Fitting a nanobody to a peptidoglycan binding-like domain-containing protein

The site on this peptidoglycan binding-like domain-containing protein poses a mixed chemical problem. Its helices offer greasy side chains interspersed with lysine and amides, while an acidic loop and a short strand present charges and backbone groups. A binder has to cover the nonpolar surface without stranding polar atoms away from water.

Target sequence: MDIQEDTLAPIVIDLGTARKGQLDESWLRMFGGWIKILLKSMFGDVDIPVKVRGTPSEIRSFAGALNGEKNYMQALQQYGLNDKKTYANKYTLNKSIEKFEKTTGLKWPFK

Starting nanobody: DVQLQASGGGSVQAGGSLRLSCVASQNISRFYNVGWYRQVPGSQRERVALITVARIIYAGSVEGRFTISRDNAKNSIYLQMNNLKPEDSAVYYCRAFSLGFYWGQGTQVTVSS

Computed backbone of the complex, before any changes:
Amino acid sequence: MDIQEDTLAPIVIDLGTARKGQLDESWLRMFGGWIKILLKSMFGDVDIPVKVRGTPSEIRSFAGALNGEKNYMQALQQYGLNDKKTYANKYTLNKSIEKFEKTTGLKWPFK
Amino acid sequence: DVQLQASGGGSVQAGGSLRLSCVASQNISRFYNVGWYRQVPGSQRERVALITVARIIYAGSVEGRFTISRDNAKNSIYLQMNNLKPEDSAVYYCRAFSLGFYWGQGTQVTVSS
Repeated sequence: MDIQEDTLAPIVIDLGTARKGQLDESWLRMFGGWIKILLKSMFGDVDIPVKVRGTPSEIRSFAGALNGEKNYMQALQQYGLNDKKTYANKYTLNKSIEKFEKTTGLKWPFK
Repeated sequence: DVQLQASGGGSVQAGGSLRLSCVASQNISRFYNVGWYRQVPGSQRERVALITVARIIYAGSVEGRFTISRDNAKNSIYLQMNNLKPEDSAVYYCRAFSLGFYWGQGTQVTVSS
């Protein structure tokens, strides 16, 4: 198999997959990989295009969970694991994940 | 909807300096990363410099000569390019990342020997 970065199509994440009756274990496994890529992209470890589709509320809740991951990782780096600010960011992240899962019917891969 | 407007390109002799600017239509603090890419005809865009959530990353060919910065109050991203070389000639693009990639229009940089 010959993989060339210059010819890779964007990864498309359809947040409406559960709503459309198309959700299965294979899709959830791929979703976990796509989220890992997005998180790596925040830190510059990869540079792979990603396109997100969904209703406005689906997209907003997804952005909330991703922003929660960002804030938690930044708090871990700045304050360490055993700090009130890190605990607060973890709590906020968990609430954002709950909202995402309720809005989309999808399962967040990192809890 | 995010729009990015890049400027500051031009022609300069080798060893010279240029400063590129990129103004965003939205508050840039909401992006997960912002950066500059460049492209010569017939090649893919390559990353030049990136401000991430954790650190700043430079391409090896520009490290020590280029400096990326951001000014959240002005919704602006900058690329200071010093000691320019003919191989730095390219169209330069700013890019922002949040749920997708948002690209500015290109600005031409031409470095003559």

All structures and effects here are model predictions, with no experimental testing behind them. Numbering runs sequentially along each chain rather than following an antibody scheme.

Initially, the nanobody's CDR1 lies against target Ser41 and Met42, CDR2 around target Phe43, and CDR3 across a mostly nonpolar stretch. Every mutation is in the nanobody, and each mutant is compared with the working design, the best one so far.

If I had to sum up the prediction for Ala54Leu in a word, it'd be better. In CDR2, alanine touches only target Phe43, whereas leucine also reaches Met73 and Gln77 on a target helix. The longer side chain probably covers surface that a methyl leaves open, although neighboring binder Val53 gives up a backbone hydrogen bond to target Gln74. Leu54 enters the working design.

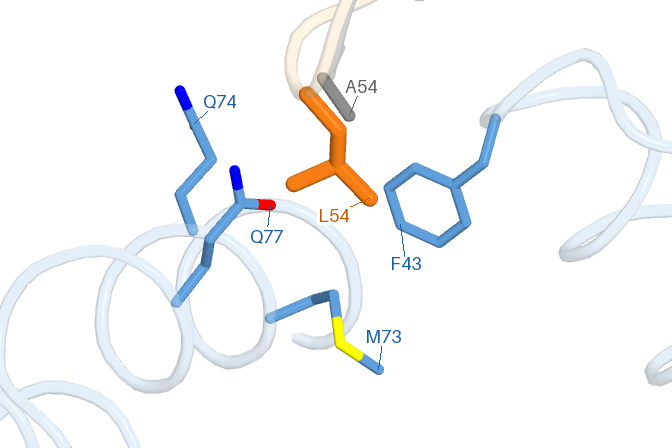
Ala54Leu beside target Phe43, Met73, Gln74 and Gln77, with the old side chain gray, the new one orange and target residues blue. These views use one predicted model apiece and draw its polar contacts as dashes; the text counts only contacts that most of the models share.

The predicted binding outcome for Val53Ile is a loss. Isoleucine meets the same target residues as valine, Phe43, Lys70 and Gln74, while binder Leu54 slips off target Met73. The extra carbon may nudge CDR2 out of place, so valine stays.

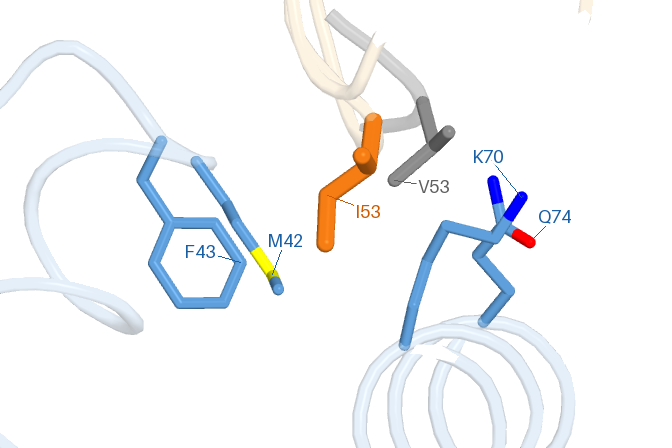
Val53Ile with target Met42, Phe43, Lys70 and Gln74.

Phe97Ile is expected to make the nanobody bind far worse. This CDR3 ring rests on target Leu38, Ser41 and Met42, but isoleucine only grazes Ser41. Being hydrophobic is apparently not enough: the patch seems to need the reach and broad face of phenylalanine, which is retained.

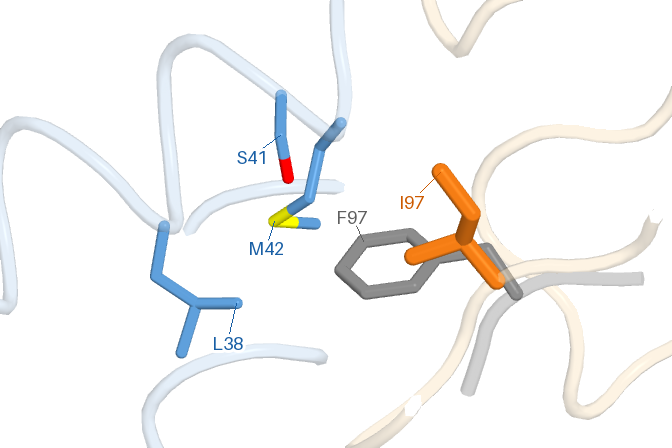
Phe97Ile with target Leu38, Ser41 and Met42.

Phe97His/Phe101Gly, placed in the working design, shifts predicted binding sharply for the worse. The ring covering target Leu38 and Met42 becomes smaller and more polar, and the one against target Ile48 and Pro49 disappears. No reliable complex emerges, so I can neither describe new contacts nor divide the blame.

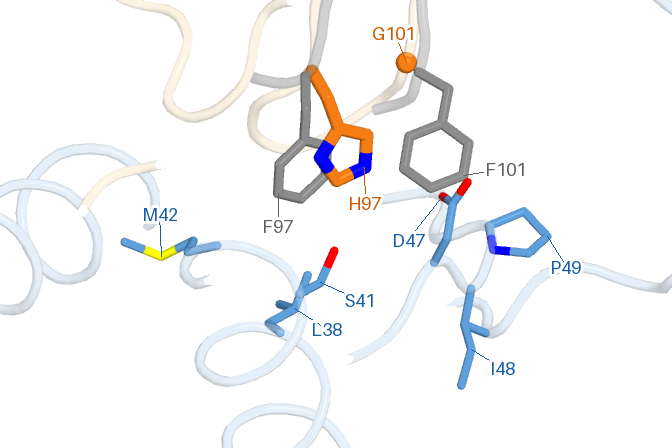
Phe97His/Phe101Gly with target Leu38, Ser41, Met42, Asp47, Ile48 and Pro49.

In a word, the forecast for Arg55Phe/Phe101Tyr is worse. Position 55 in CDR2 trades a salt bridge to target Asp45 for contact with target Phe43. Tyr101 keeps target Ile48 and Pro49 and adds Asp47, which binder Tyr37 stops packing against. Either mutation could be responsible, and neither is kept.

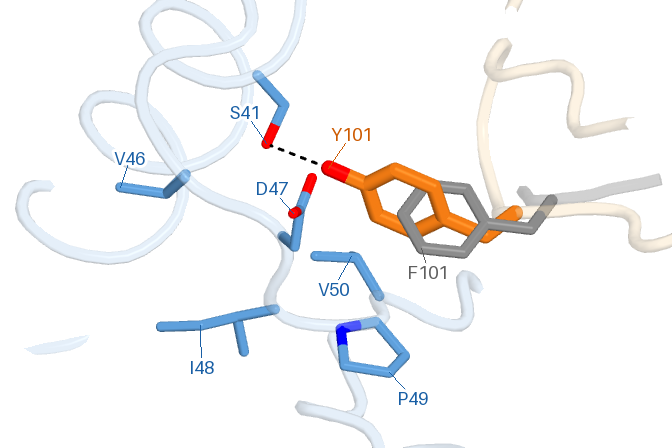
Phe101Tyr with target Ser41 and the stretch from Val46 to Val50.

For Tyr32Asp/Arg55Gln, the computed outcome is a wash. In CDR1, aspartate keeps target Met42, loses Leu66 and forms a salt bridge to Lys70. Gln55 gives up the bridge to target Asp45 and finds no stable partner. Gains and losses may cancel, and the working design stands.

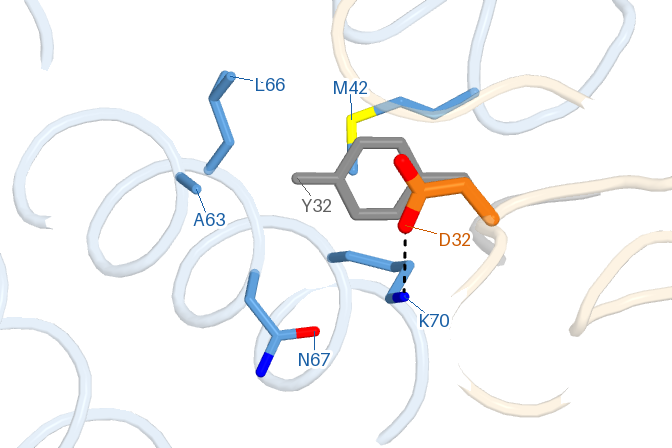
Tyr32Asp with target Met42, Ala63, Leu66, Asn67 and Lys70.

Tyr32Phe/Gly100Glu is predicted to make the nanobody bind better. Without its hydroxyl, the CDR1 ring keeps target Met42 and Leu66 and also settles against Asn67 and Lys70. In CDR3, where glycine merely brushed target Val50, glutamate lies against target Lys51 and hydrogen bonds to the Val52 backbone. Binder Arg47 also gains a salt bridge to target Asp47. Closer ring packing and a new link to the strand could both help, and the mutations go forward together.

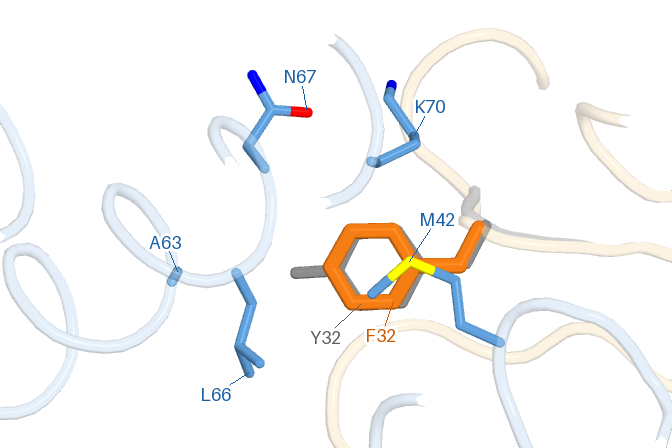
Tyr32Phe with target Met42, Ala63, Leu66, Asn67 and Lys70.

Adding Ile28Leu/Val53Ser shifts modelled binding favorably. Position 28 in CDR1 has no lasting target contact either way. Serine keeps target Lys70 but releases Phe43 and Gln74, while binder Leu99 picks up target Val52. A small polar residue may sit more comfortably by the lysine, but the contacts don't clearly explain the gain, and Leu28 could act indirectly. Both are carried forward.

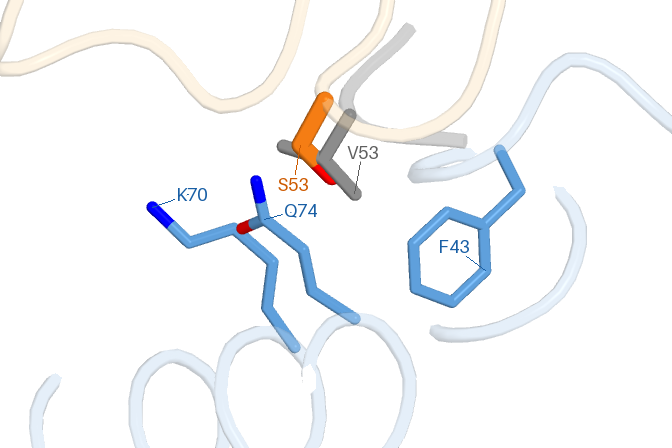
Val53Ser with target Phe43, Lys70 and Gln74.

My one-word summary of the prediction for Arg55Lys/Ile57Lys is neutral. Arg55 by now only skims target Phe43, and its replacement has no consistent contact. Lys57 turns a glancing CDR2 contact into hydrogen bonds with the target's Phe43 and Gly44 backbone and a salt bridge to Asp45. These may only repay the cost of taking water from charged groups. The pair is set aside.

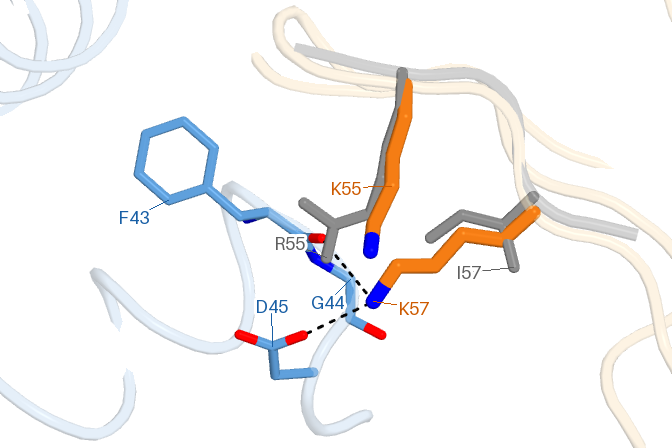
Arg55Lys/Ile57Lys with target Phe43, Gly44 and Asp45.

Against the working design, the predicted outcome for Leu50Gly/Ser53Arg is a heavy loss. Leu50 in CDR2 was just touching target Gly44, and Ser53 lay against target Lys70. The mutant has no trustworthy pose. Arginine could crowd and repel that lysine, or glycine could loosen CDR2, but both are guesses.

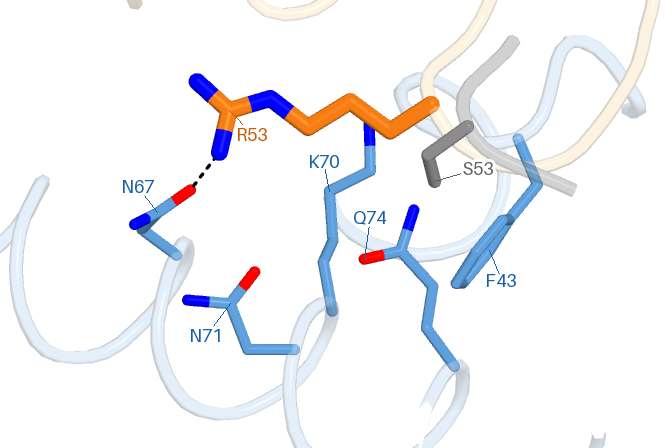
Ser53Arg with target Phe43, Asn67, Lys70, Asn71 and Gln74.

Asn33Tyr/Leu99Met should, by the model, make the nanobody bind much worse. Asn33 in CDR1 hydrogen bonds to the backbone of target Ser41 and Met42, an arrangement that bulky tyrosine is unlikely to copy. Leu99 in CDR3 fits against target Val52, Phe62 and Ala63, where flexible methionine might sit less snugly. With no dependable pose, the cause stays open and both originals remain.

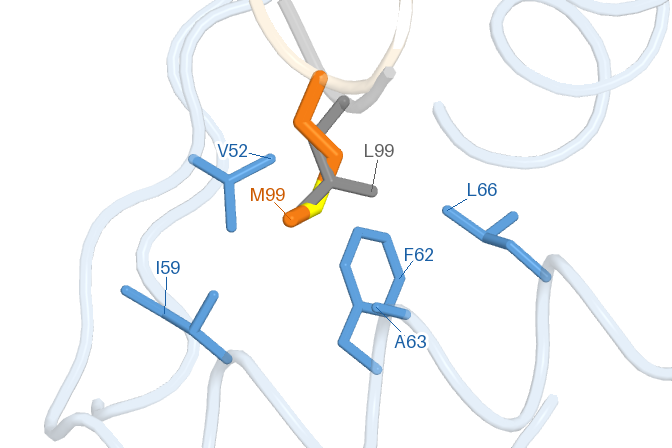
Leu99Met with target Val52, Ile59, Phe62, Ala63 and Leu66.

Introducing Ser53Gly/Phe101Tyr moves predicted binding unfavorably. Glycine exchanges contact with target Lys70 for a backbone hydrogen bond to Gln74. Tyr101 hydrogen bonds to the target's Ile48 backbone and still covers Ile48 and Pro49, but leaves Asp47. Tyrosine here has now appeared in two losing mutants, which makes it suspect without isolating it. Neither mutation is adopted.

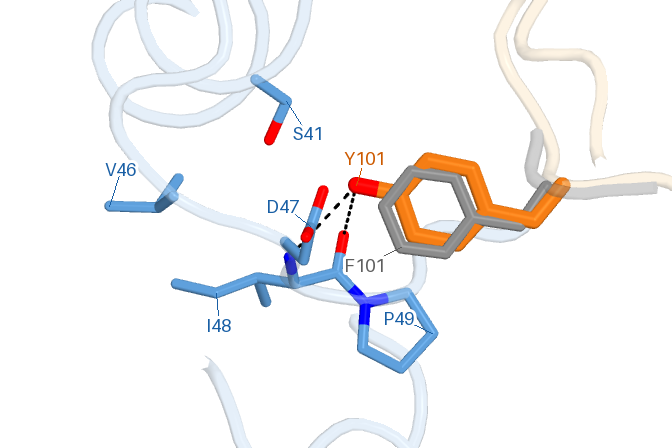
Phe101Tyr with target Ser41, Val46, Asp47, Ile48 and Pro49.

Summed up briefly, the prediction for Phe32Asn/Phe101Leu is far worse. It removes the rings lying on target Met42, Leu66 and Asn67 and on target Asp47, Ile48 and Pro49, and no credible binding mode results. Since aspartate was tolerated at 32 in an earlier mutant, I suspect position 101 or the combination. Both phenylalanines stay.

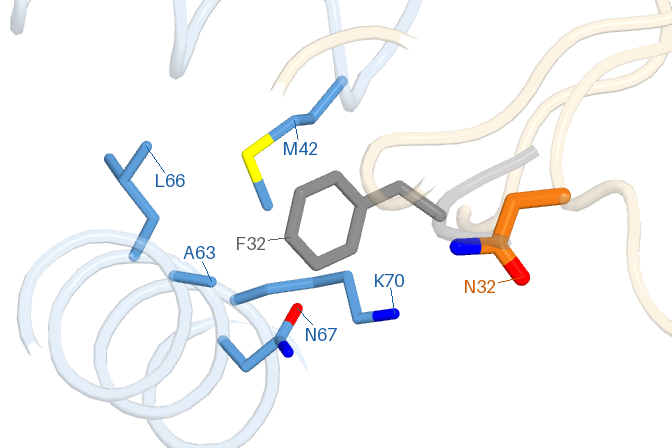
Phe32Asn with target Met42, Ala63, Leu66, Asn67 and Lys70.

The computed binding outcome for Ile57Lys alone is a wash. Isoleucine only brushes target Phe43 and Gly44, whereas lysine hydrogen bonds to the Gly44 backbone and pairs with target Asp45. As before, water probably competes well for these partners, so isoleucine is left in place.

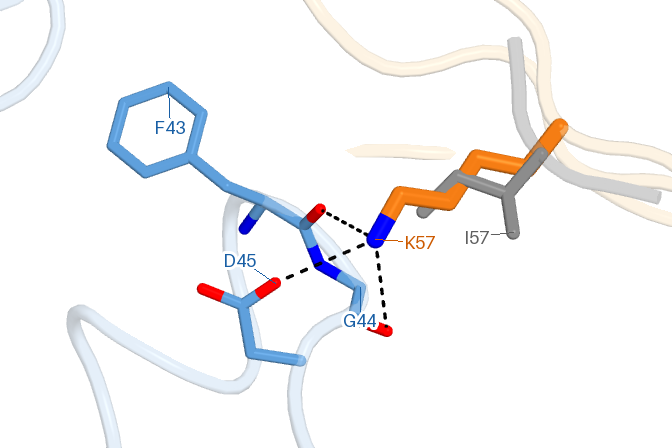
Ile57Lys with target Phe43, Gly44 and Asp45.

Leu54Tyr is expected to make the nanobody bind worse. Leucine nestles among target Phe43, Met73, Gln74 and Gln77, while tyrosine keeps only Phe43 and Gln77. Taken with the alanine result, this suggests that the spot suits a medium-sized aliphatic group better than either a methyl or a rigid phenol. Leucine is retained.

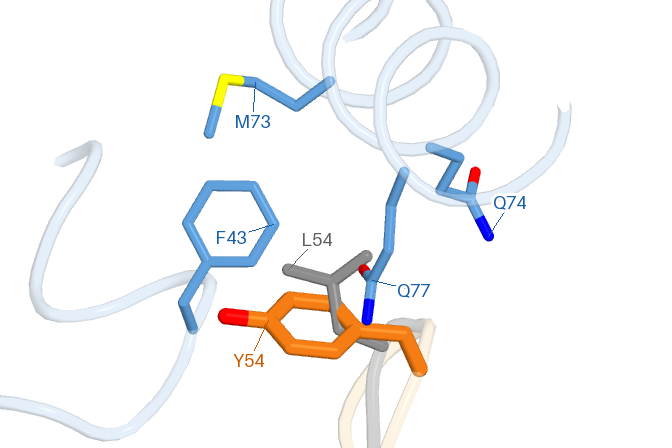
Leu54Tyr with target Phe43, Met73, Gln74 and Gln77.

Leu50Ile/Arg55Gly, placed in the working design, leaves predicted binding about where it was. Ile50 grazes target Gly44 just as leucine did, and Gly55 loses only a faint contact with target Phe43. Both positions seem peripheral to the interface, and the pair is not taken up.

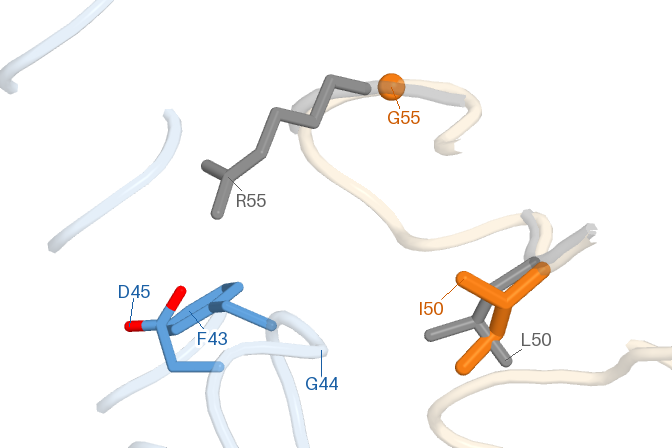
Leu50Ile/Arg55Gly with target Phe43, Gly44 and Asp45.

The best design overall is Ile28Leu/Tyr32Phe/Val53Ser/Ala54Leu/Gly100Glu. It is predicted to bind far better than the starting nanobody, with a confidently modelled interface.

Final nanobody: DVQLQASGGGSVQAGGSLRLSCVASQNLSRFFNVGWYRQVPGSQRERVALITSLRIIYAGSVEGRFTISRDNAKNSIYLQMNNLKPEDSAVYYCRAFSLEFYWGQGTQVTVSS

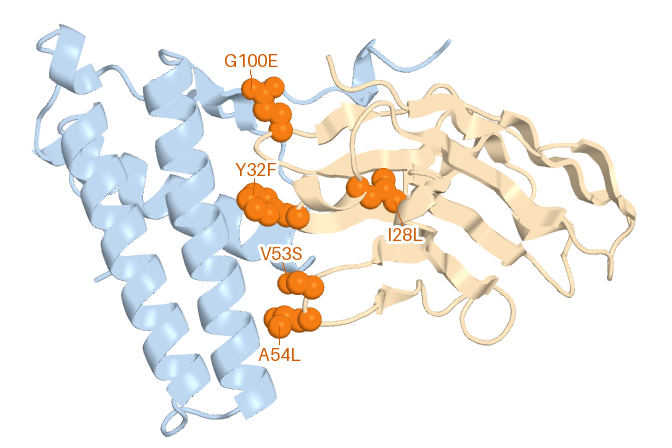
The final complex, with the target pale blue, the binder pale orange and side chains that differ from the start shown as orange spheres.

For this target, the predictions favor well-fitted nonpolar side chains. The clearest cases are binder Phe97 over target Leu38 and Met42, and binder Leu54 between target Phe43 and Met73. Evidence from paired mutations also supports phenylalanines at 32 and 101, facing target Met42 and Pro49 respectively, Leu99 against target Phe62, and a small serine at 53 beside target Lys70.

Around that packing, the favored design uses binder Asn33 and Glu100 to hydrogen bond to the target backbone. Binder Tyr37, Arg47 and Arg95 engage target Asp47, though none of them was varied. Positions 55 and 57 look fairly permissive, and adding a salt bridge to target Asp45 brings no predicted benefit. The predictions argue against isoleucine at 53 or 97 and tyrosine at 54 and, less certainly, against bulky replacements at 33, arginine at 53 or giving up phenylalanine at 101.